# Reading a Minibinder's Interface, Mutation by Mutation

The surface our binder covers is largely helical, with small and nonpolar side chains set among charged ones and aromatic residues on the neighbouring loops. It belongs to a Gcp-like domain-containing protein from Candidatus Falkowbacteria.

Target sequence: MNLVIATENNKYFAVGLGGRKLQSFEILEERYQQSERLLDEIEKIIKKDKNELSDLGRIIVVIGPGDFSALRIGVATANALAYSLGIEVVGVRLNTWWLYLSYEQRLKKVWKVGLRQAQADTSKVKWVEPEYGREPNIG

Starting minibinder: MSEEEKEAEEIVEKGLVKQFKKNFKDLDEEVEFVEKNVSSPELKEFLLEQIEKMRKAFSTLYNIVMEKAEQQ

In silico complex, binder last:
Amino acid sequence: MNLVIATENNKYFAVGLGGRKLQSFEILEERYQQSERLLDEIEKIIKKDKNELSDLGRIIVVIGPGDFSALRIGVATANALAYSLGIEVVGVRLNTWWLYLSYEQRLKKVWKVGLRQAQADTSKVKWVEPEYGREPNIG
Amino acid sequence: MSEEEKEAEEIVEKGLVKQFKKNFKDLDEEVEFVEKNVSSPELKEFLLEQIEKMRKAFSTLYNIVMEKAEQQ
Repeated sequence: MNLVIATENNKYFAVGLGGRKLQSFEILEERYQQSERLLDEIEKIIKKDKNELSDLGRIIVVIGPGDFSALRIGVATANALAYSLGIEVVGVRLNTWWLYLSYEQRLKKVWKVGLRQAQADTSKVKWVEPEYGREPNIG
Repeated sequence: MSEEEKEAEEIVEKGLVKQFKKNFKDLDEEVEFVEKNVSSPELKEFLLEQIEKMRKAFSTLYNIVMEKAEQQ
């Protein structure tokens, strides 16, 4: 079972759950809510589908491009959960064309690309880094 | 767990700890920036509140990582 997390800007966040296809998702279009609510919404969507965190086999997370202040919470959440559960994490870069899609349609693109990347990559245990814009965090 | 798997997991743990420490350092720098550069008291209070909420979220996630690391 796969979890997807998208936090590329401060206007919303999304979580989704499914197998080959994205089955359940929540899109919260409330500014500045990721830090307080992301973990709770992940637990909620898993329980809604009558699953447990231990049923996860992979986490897909948006790593950019986007707002650094927003990306870092989604990436940190994905990394911490994947490490805790002993499962893989897959970072997905948004295509610039997807920024014109609805958040639901964008999440479906992230899902599809993330699964394809996971099938091509045999690495099982790693973490991902957010893709910061052209401003490196020195130091 | 094999010796190779233990070493790989320690590398991931060290990478995650470094990433969290950088995130905490960045938040400290953001607090300093807001305190020095934001003149509106209402906007300053709002921004500092958002930074503190982010710090609490990172602390929770860091504890999740450290609890797993203790099991090894």

The binder's 72 residues present two helices to this surface. All structures and changes in binding described here are predictions, not measurements. Each variant is built on and compared with the template, the best design so far.

## M54E

What happens when M54E puts a charge on the binder's second helix? Binding is expected to stay about the same. Methionine packs against the target's Ser35 and Ile73, whereas glutamate forms a salt bridge with its Arg72. The exchange seems an even one, and the template stays.

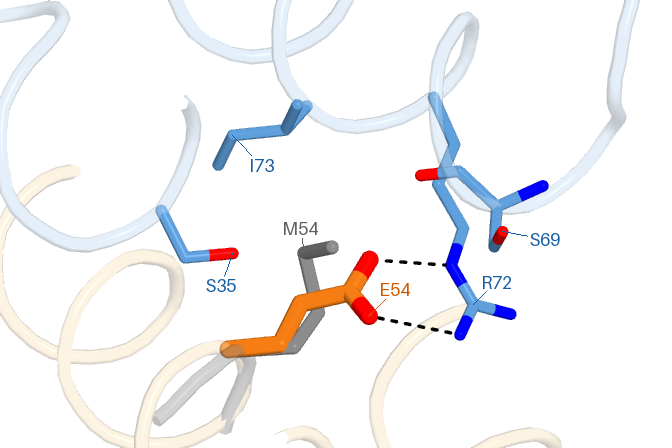
M54E near target Ser35, Arg72 and Ile73, with the old side chain gray, the new one orange and target residues blue. Only one of the repeated predictions is pictured each time, with dashes for its possible hydrogen bonds; the text follows the consensus of the predictions, so the two can differ.

## K53A

How much does K53A, on the same helix, matter? Little change is expected, so lysine stays. Alanine gives up the salt bridge to target Glu36 while still packing against it, which suggests that this charge pair contributes little.

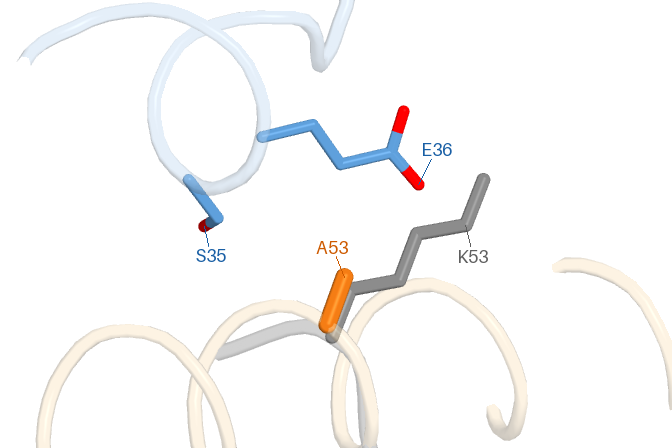
K53A beside target Ser35 and Glu36.

## Q19K, K22Q, M54H and F58Y

What do Q19K, K22Q, M54H and F58Y do together? They are expected to hurt badly. On the first helix, Lys19 loses glutamine's hydrogen bonds to target Asn79, Glu129 and the Val128 backbone, while position 22 gives up only a glancing contact. On the second, His54 loses target Ile73, and Tyr58 adds hydrogen bonds to target Arg72 and the Ile73 backbone. The losses may outweigh the gains, but no mutation can be singled out.

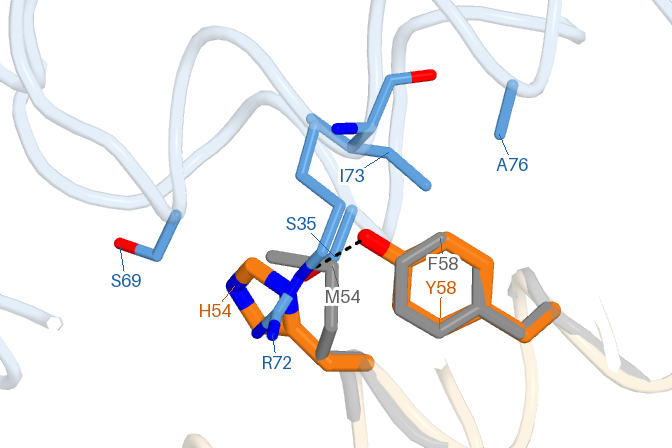
F58Y and M54H near target Ser35, Arg72, Ile73 and Ala76.

## E9Y, N23Q, Q50E and L61V

How does the binder take E9Y, N23Q, Q50E and L61V? This set is expected to hurt. Tyr9 adds contact with target Val125, Gln23 packs against target Arg72, and position 50 still only grazes target Tyr32. Binder Leu61 spans the target's Leu39, Ala76, Thr77 and Ala80, but the shorter valine reaches only Leu39, a plausible cost.

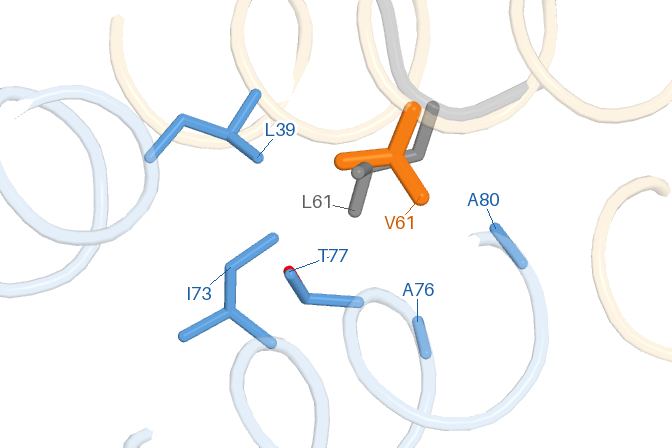
L61V among target Leu39, Ala76, Thr77 and Ala80.

## E30L

And if E30L takes a charge off the first helix? Expect it to hurt a great deal. The salt bridge to target Arg72 disappears, leucine finds no steady partner, and binder Met54 loses target Ser35. Unlike the pair at position 53, this one appears important.

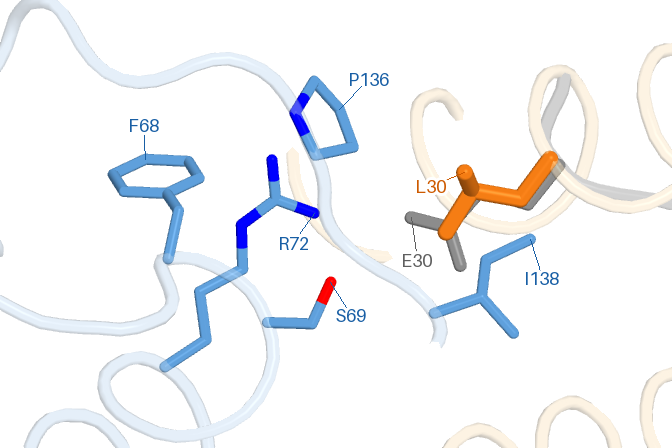
E30L near target Phe68, Arg72 and Ile138.

## E13D, L27F, A57L and L61F

What comes of combining E13D, L27F, A57L and L61F? The variant is expected to hurt binding severely. Asp13 trades target Tyr83 for a hydrogen bond to Trp127, Phe27 packs against target Arg72, Leu57 adds target Leu39, and Phe61 keeps leucine's partners. Yet binder Val12, Phe20 and Met54 lose target Trp127, Ala76 and Ser35, respectively. Perhaps the extra bulk disturbs how the helices sit.

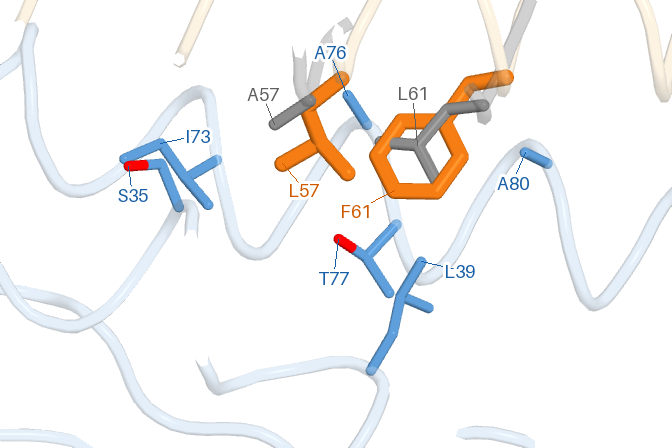
L61F and A57L near target Ser35, Leu39, Thr77 and Ala80.

## Q19E

Does it matter when Q19E swaps an amide for an acid? It is expected to hurt. Glutamine can both donate and accept hydrogen bonds, whereas charged glutamate only accepts. The bonds to target Asn79, Val128 and Glu129 are lost, and Glu129 now faces a like charge that probably repels it.

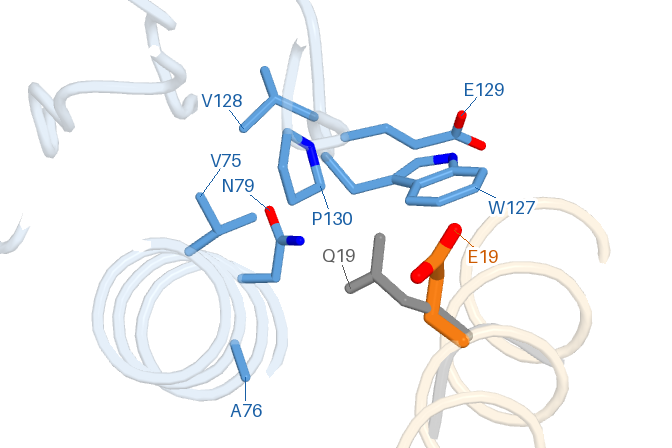
Q19E near target Asn79, Val128 and Glu129.

## F58Y

What does F58Y do by itself? The added hydroxyl is expected to hurt. The ring still packs against target Arg72, Ile73 and Ala76, and Arg72 gains a hydrogen bond from this residue and a salt bridge with binder Asp26. The contacts do not explain the result, though burying a polar group may carry a cost.

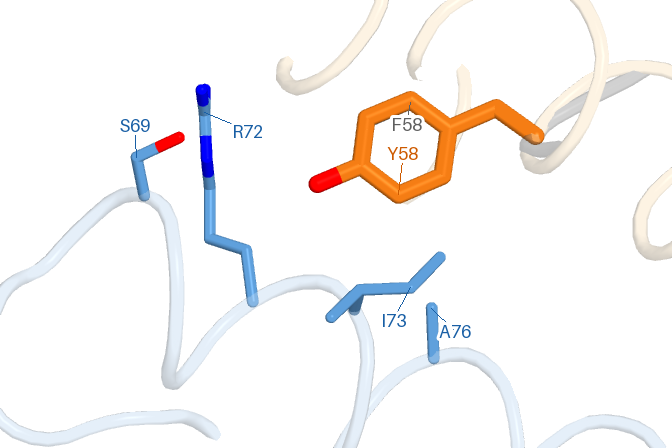
F58Y against target Arg72, Ile73 and Ala76.

## K25T

Will K25T, on the first helix, register? No real difference is expected. Neither lysine nor threonine holds a steady contact with the target, and the template is unchanged.

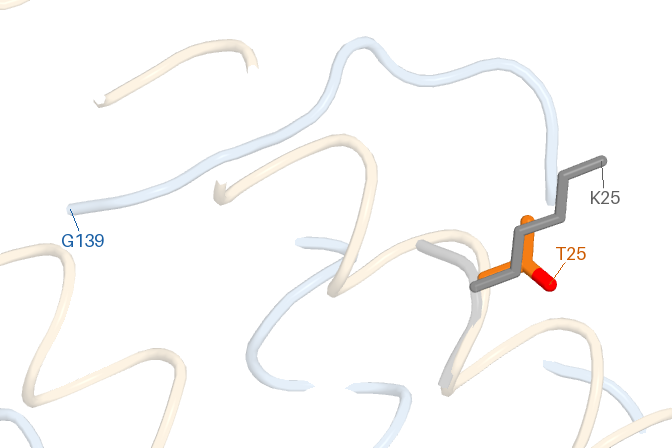
K25T shown with target Gly139.

## E9I, L16Y, L27I and K68H

Where do E9I, L16Y, L27I and K68H take us? They are expected to hurt greatly, and the complex cannot be modelled with confidence. In the template, binder Glu9, Leu16 and Lys68 all lean on target Tyr83, with Leu16 also meeting Asn79 and Trp127, while binder Leu27 merely brushes target Arg72. Disturbing the Tyr83 patch is a possible cause.

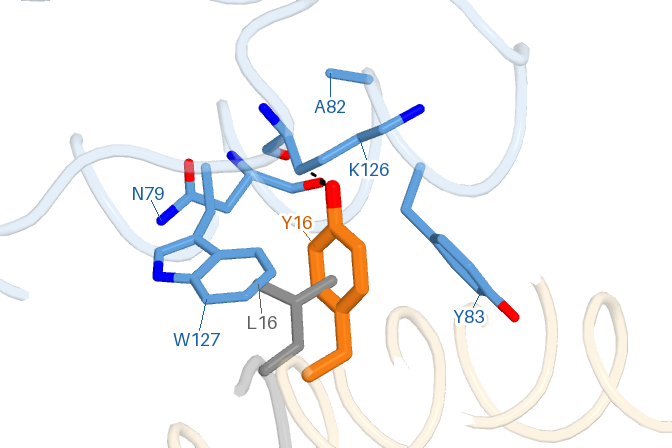
L16Y shown with target Asn79, Tyr83 and Trp127.

## V65K

What follows from V65K, late in the second helix? On its own it is expected to hurt sharply. Valine packs against target Ala80 and Tyr83, and lysine keeps only Tyr83. A long, charged side chain seems poorly suited to this snug nonpolar spot.

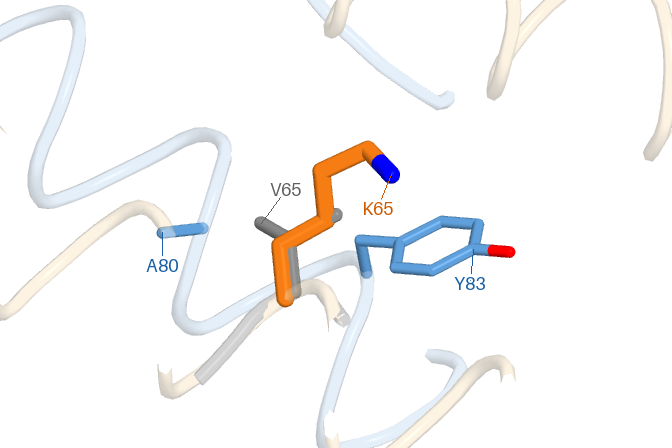
V65K beside target Ala80 and Tyr83.

## G15D, N23A, K25L and Q72R

How about G15D, N23A, K25L and Q72R? Together they are expected to hurt. Binder positions 15 and 72 still just skim target Trp127 and Tyr83, Ala23 loses a faint touch on target Arg72 and Ala76, and Leu25 has no steady partner. The clearest loss is indirect: binder Gln19 no longer bonds to the target's Val128 backbone.

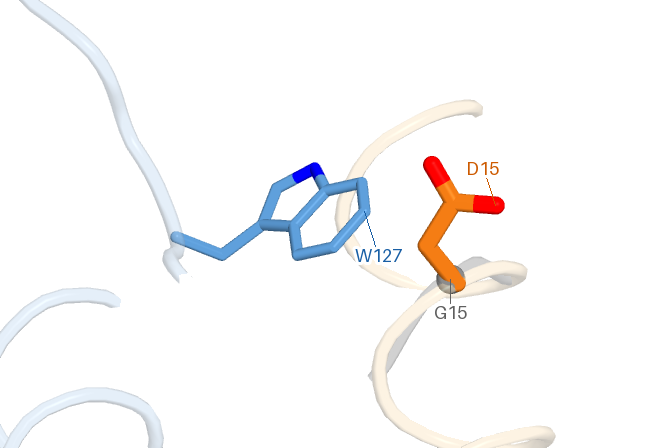
G15D beside target Trp127.

## K25M

What does K25M make of position 25? Binding is expected to hold level, and lysine is kept. Methionine, like threonine, makes no lasting contact with the target, so this position appears tolerant.

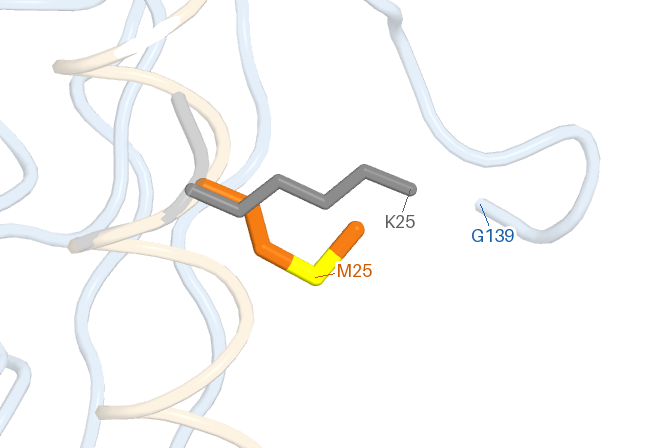
K25M shown with target Gly139.

## K68E

What if K68E reverses a charge near the binder's end? It is expected to hurt heavily, and no reliable bound arrangement emerges. Lysine packs against target Tyr83 and Ser84 at the end of a helix. Backbone carbonyls exposed at such ends tend to favor positive charge, which could explain the trouble with glutamate.

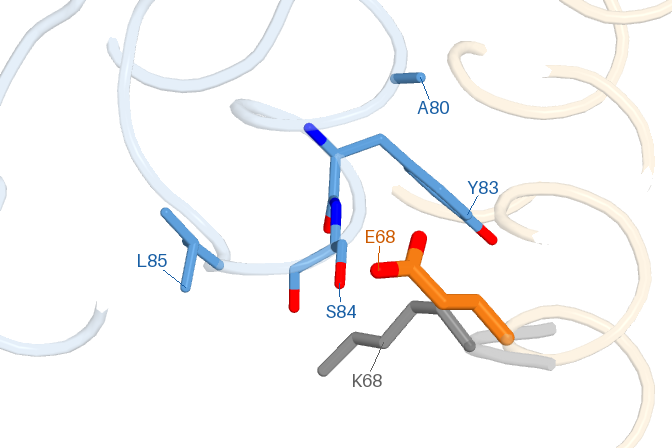
K68E, laid onto the template's pose, near target Tyr83, Ser84 and Leu85.

## E13G

What happens when E13G removes a first-helix side chain altogether? This is expected to help, and the variant becomes the template. Glutamate's packing against target Tyr83 fades to a slight touch, but binder Ala8 and Ile11 gain target Lys124 and Val125. Glycine usually costs helix stability, yet here it may let the helix settle against that loop.

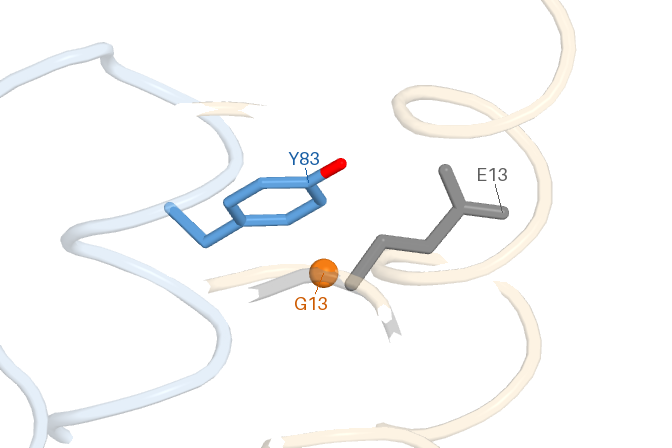
E13G beside target Tyr83.

## E4W, Q50E, I64L and V65L

On this template, how do E4W, Q50E, I64L and V65L fare? The combination is expected to hurt. Trp4 finds no steady partner, Glu50 and Leu64 only graze target Tyr32 and Leu81, and Leu65 keeps valine's contacts with target Ala80 and Tyr83. Binder Ala8 loses target Lys124, but the cause remains unclear.

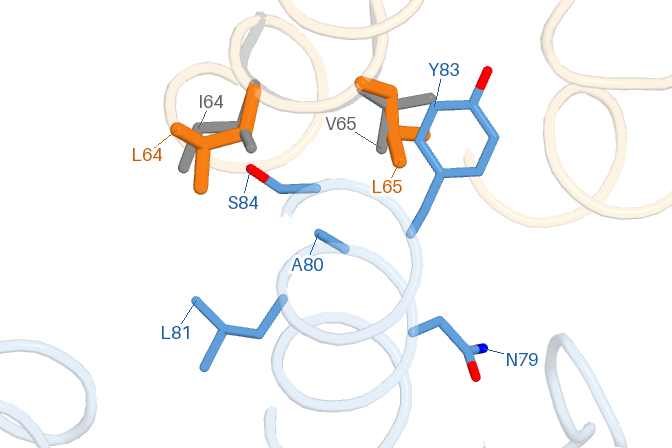
V65L and I64L near target Ala80, Leu81 and Tyr83.

## N23F, D26Q, M54E and F58I

What is the effect of N23F, D26Q, M54E and F58I? They are expected to help, and all pass into the template. Phe23 packs against target Arg72, Ala76 and Pro130, where asparagine hardly reached the surface. Gln26, replacing a barely engaged aspartate, meets target Phe68 and hydrogen-bonds to Arg72 and Tyr132. Glu54 trades methionine's contacts for target Ser69 and a salt bridge to Arg72. Ile58 retains only target Ile73, while binder Leu27 now packs against Arg72.

The binder seems to enclose that arginine more fully, matching both its nonpolar stem and its charged tip. The credit belongs to the set, as M54E alone was neutral on the earlier template.

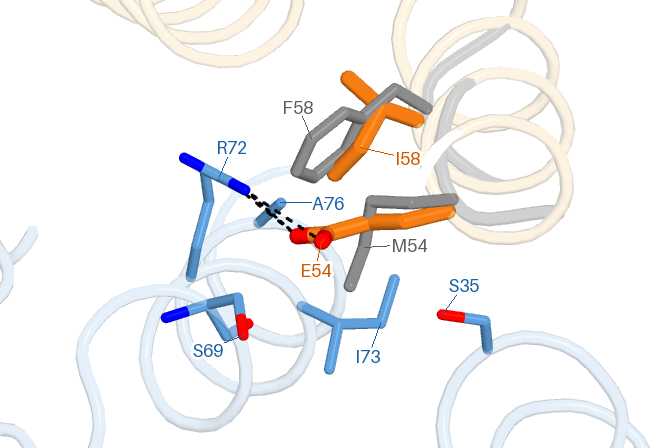
M54E and F58I near target Ser69, Arg72 and Ile73.

## What the target wants

The best design carries E13G, N23F, D26Q, M54E and F58I. It is expected to bind far better than the starting design, and its interface is modelled with confidence.

Final sequence: MSEEEKEAEEIVGKGLVKQFKKFFKQLDEEVEFVEKNVSSPELKEFLLEQIEKERKAISTLYNIVMEKAEQQ

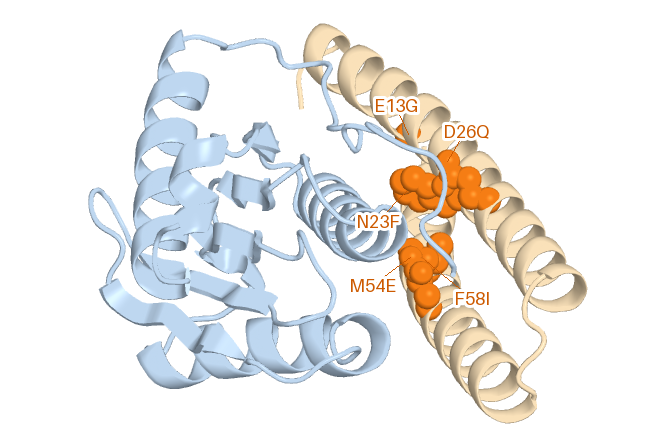
The final complex, with the target pale blue, the binder pale orange and side chains that differ from the start as orange spheres.

Around target Arg72, the predictions favor an acid at binder position 30 and, as a group, Phe23, Gln26, Glu54 and Ile58. Beside target Asn79 and Glu129, they favor a neutral amide at binder position 19.

Across the target's helices and Trp127, the best model relies on moderately sized nonpolar side chains at binder positions 12, 16, 61 and 65. The predictions also favor lysine at 68, by the end of the target helix, and glycine over glutamate at 13. Binder positions 25 and 53 look forgiving.

They argue against acids at binder positions 19 and 68, leucine at 30, tyrosine at 58 and lysine at 65. Resizing binder Leu61 also looks risky, although it was only tried alongside other mutations.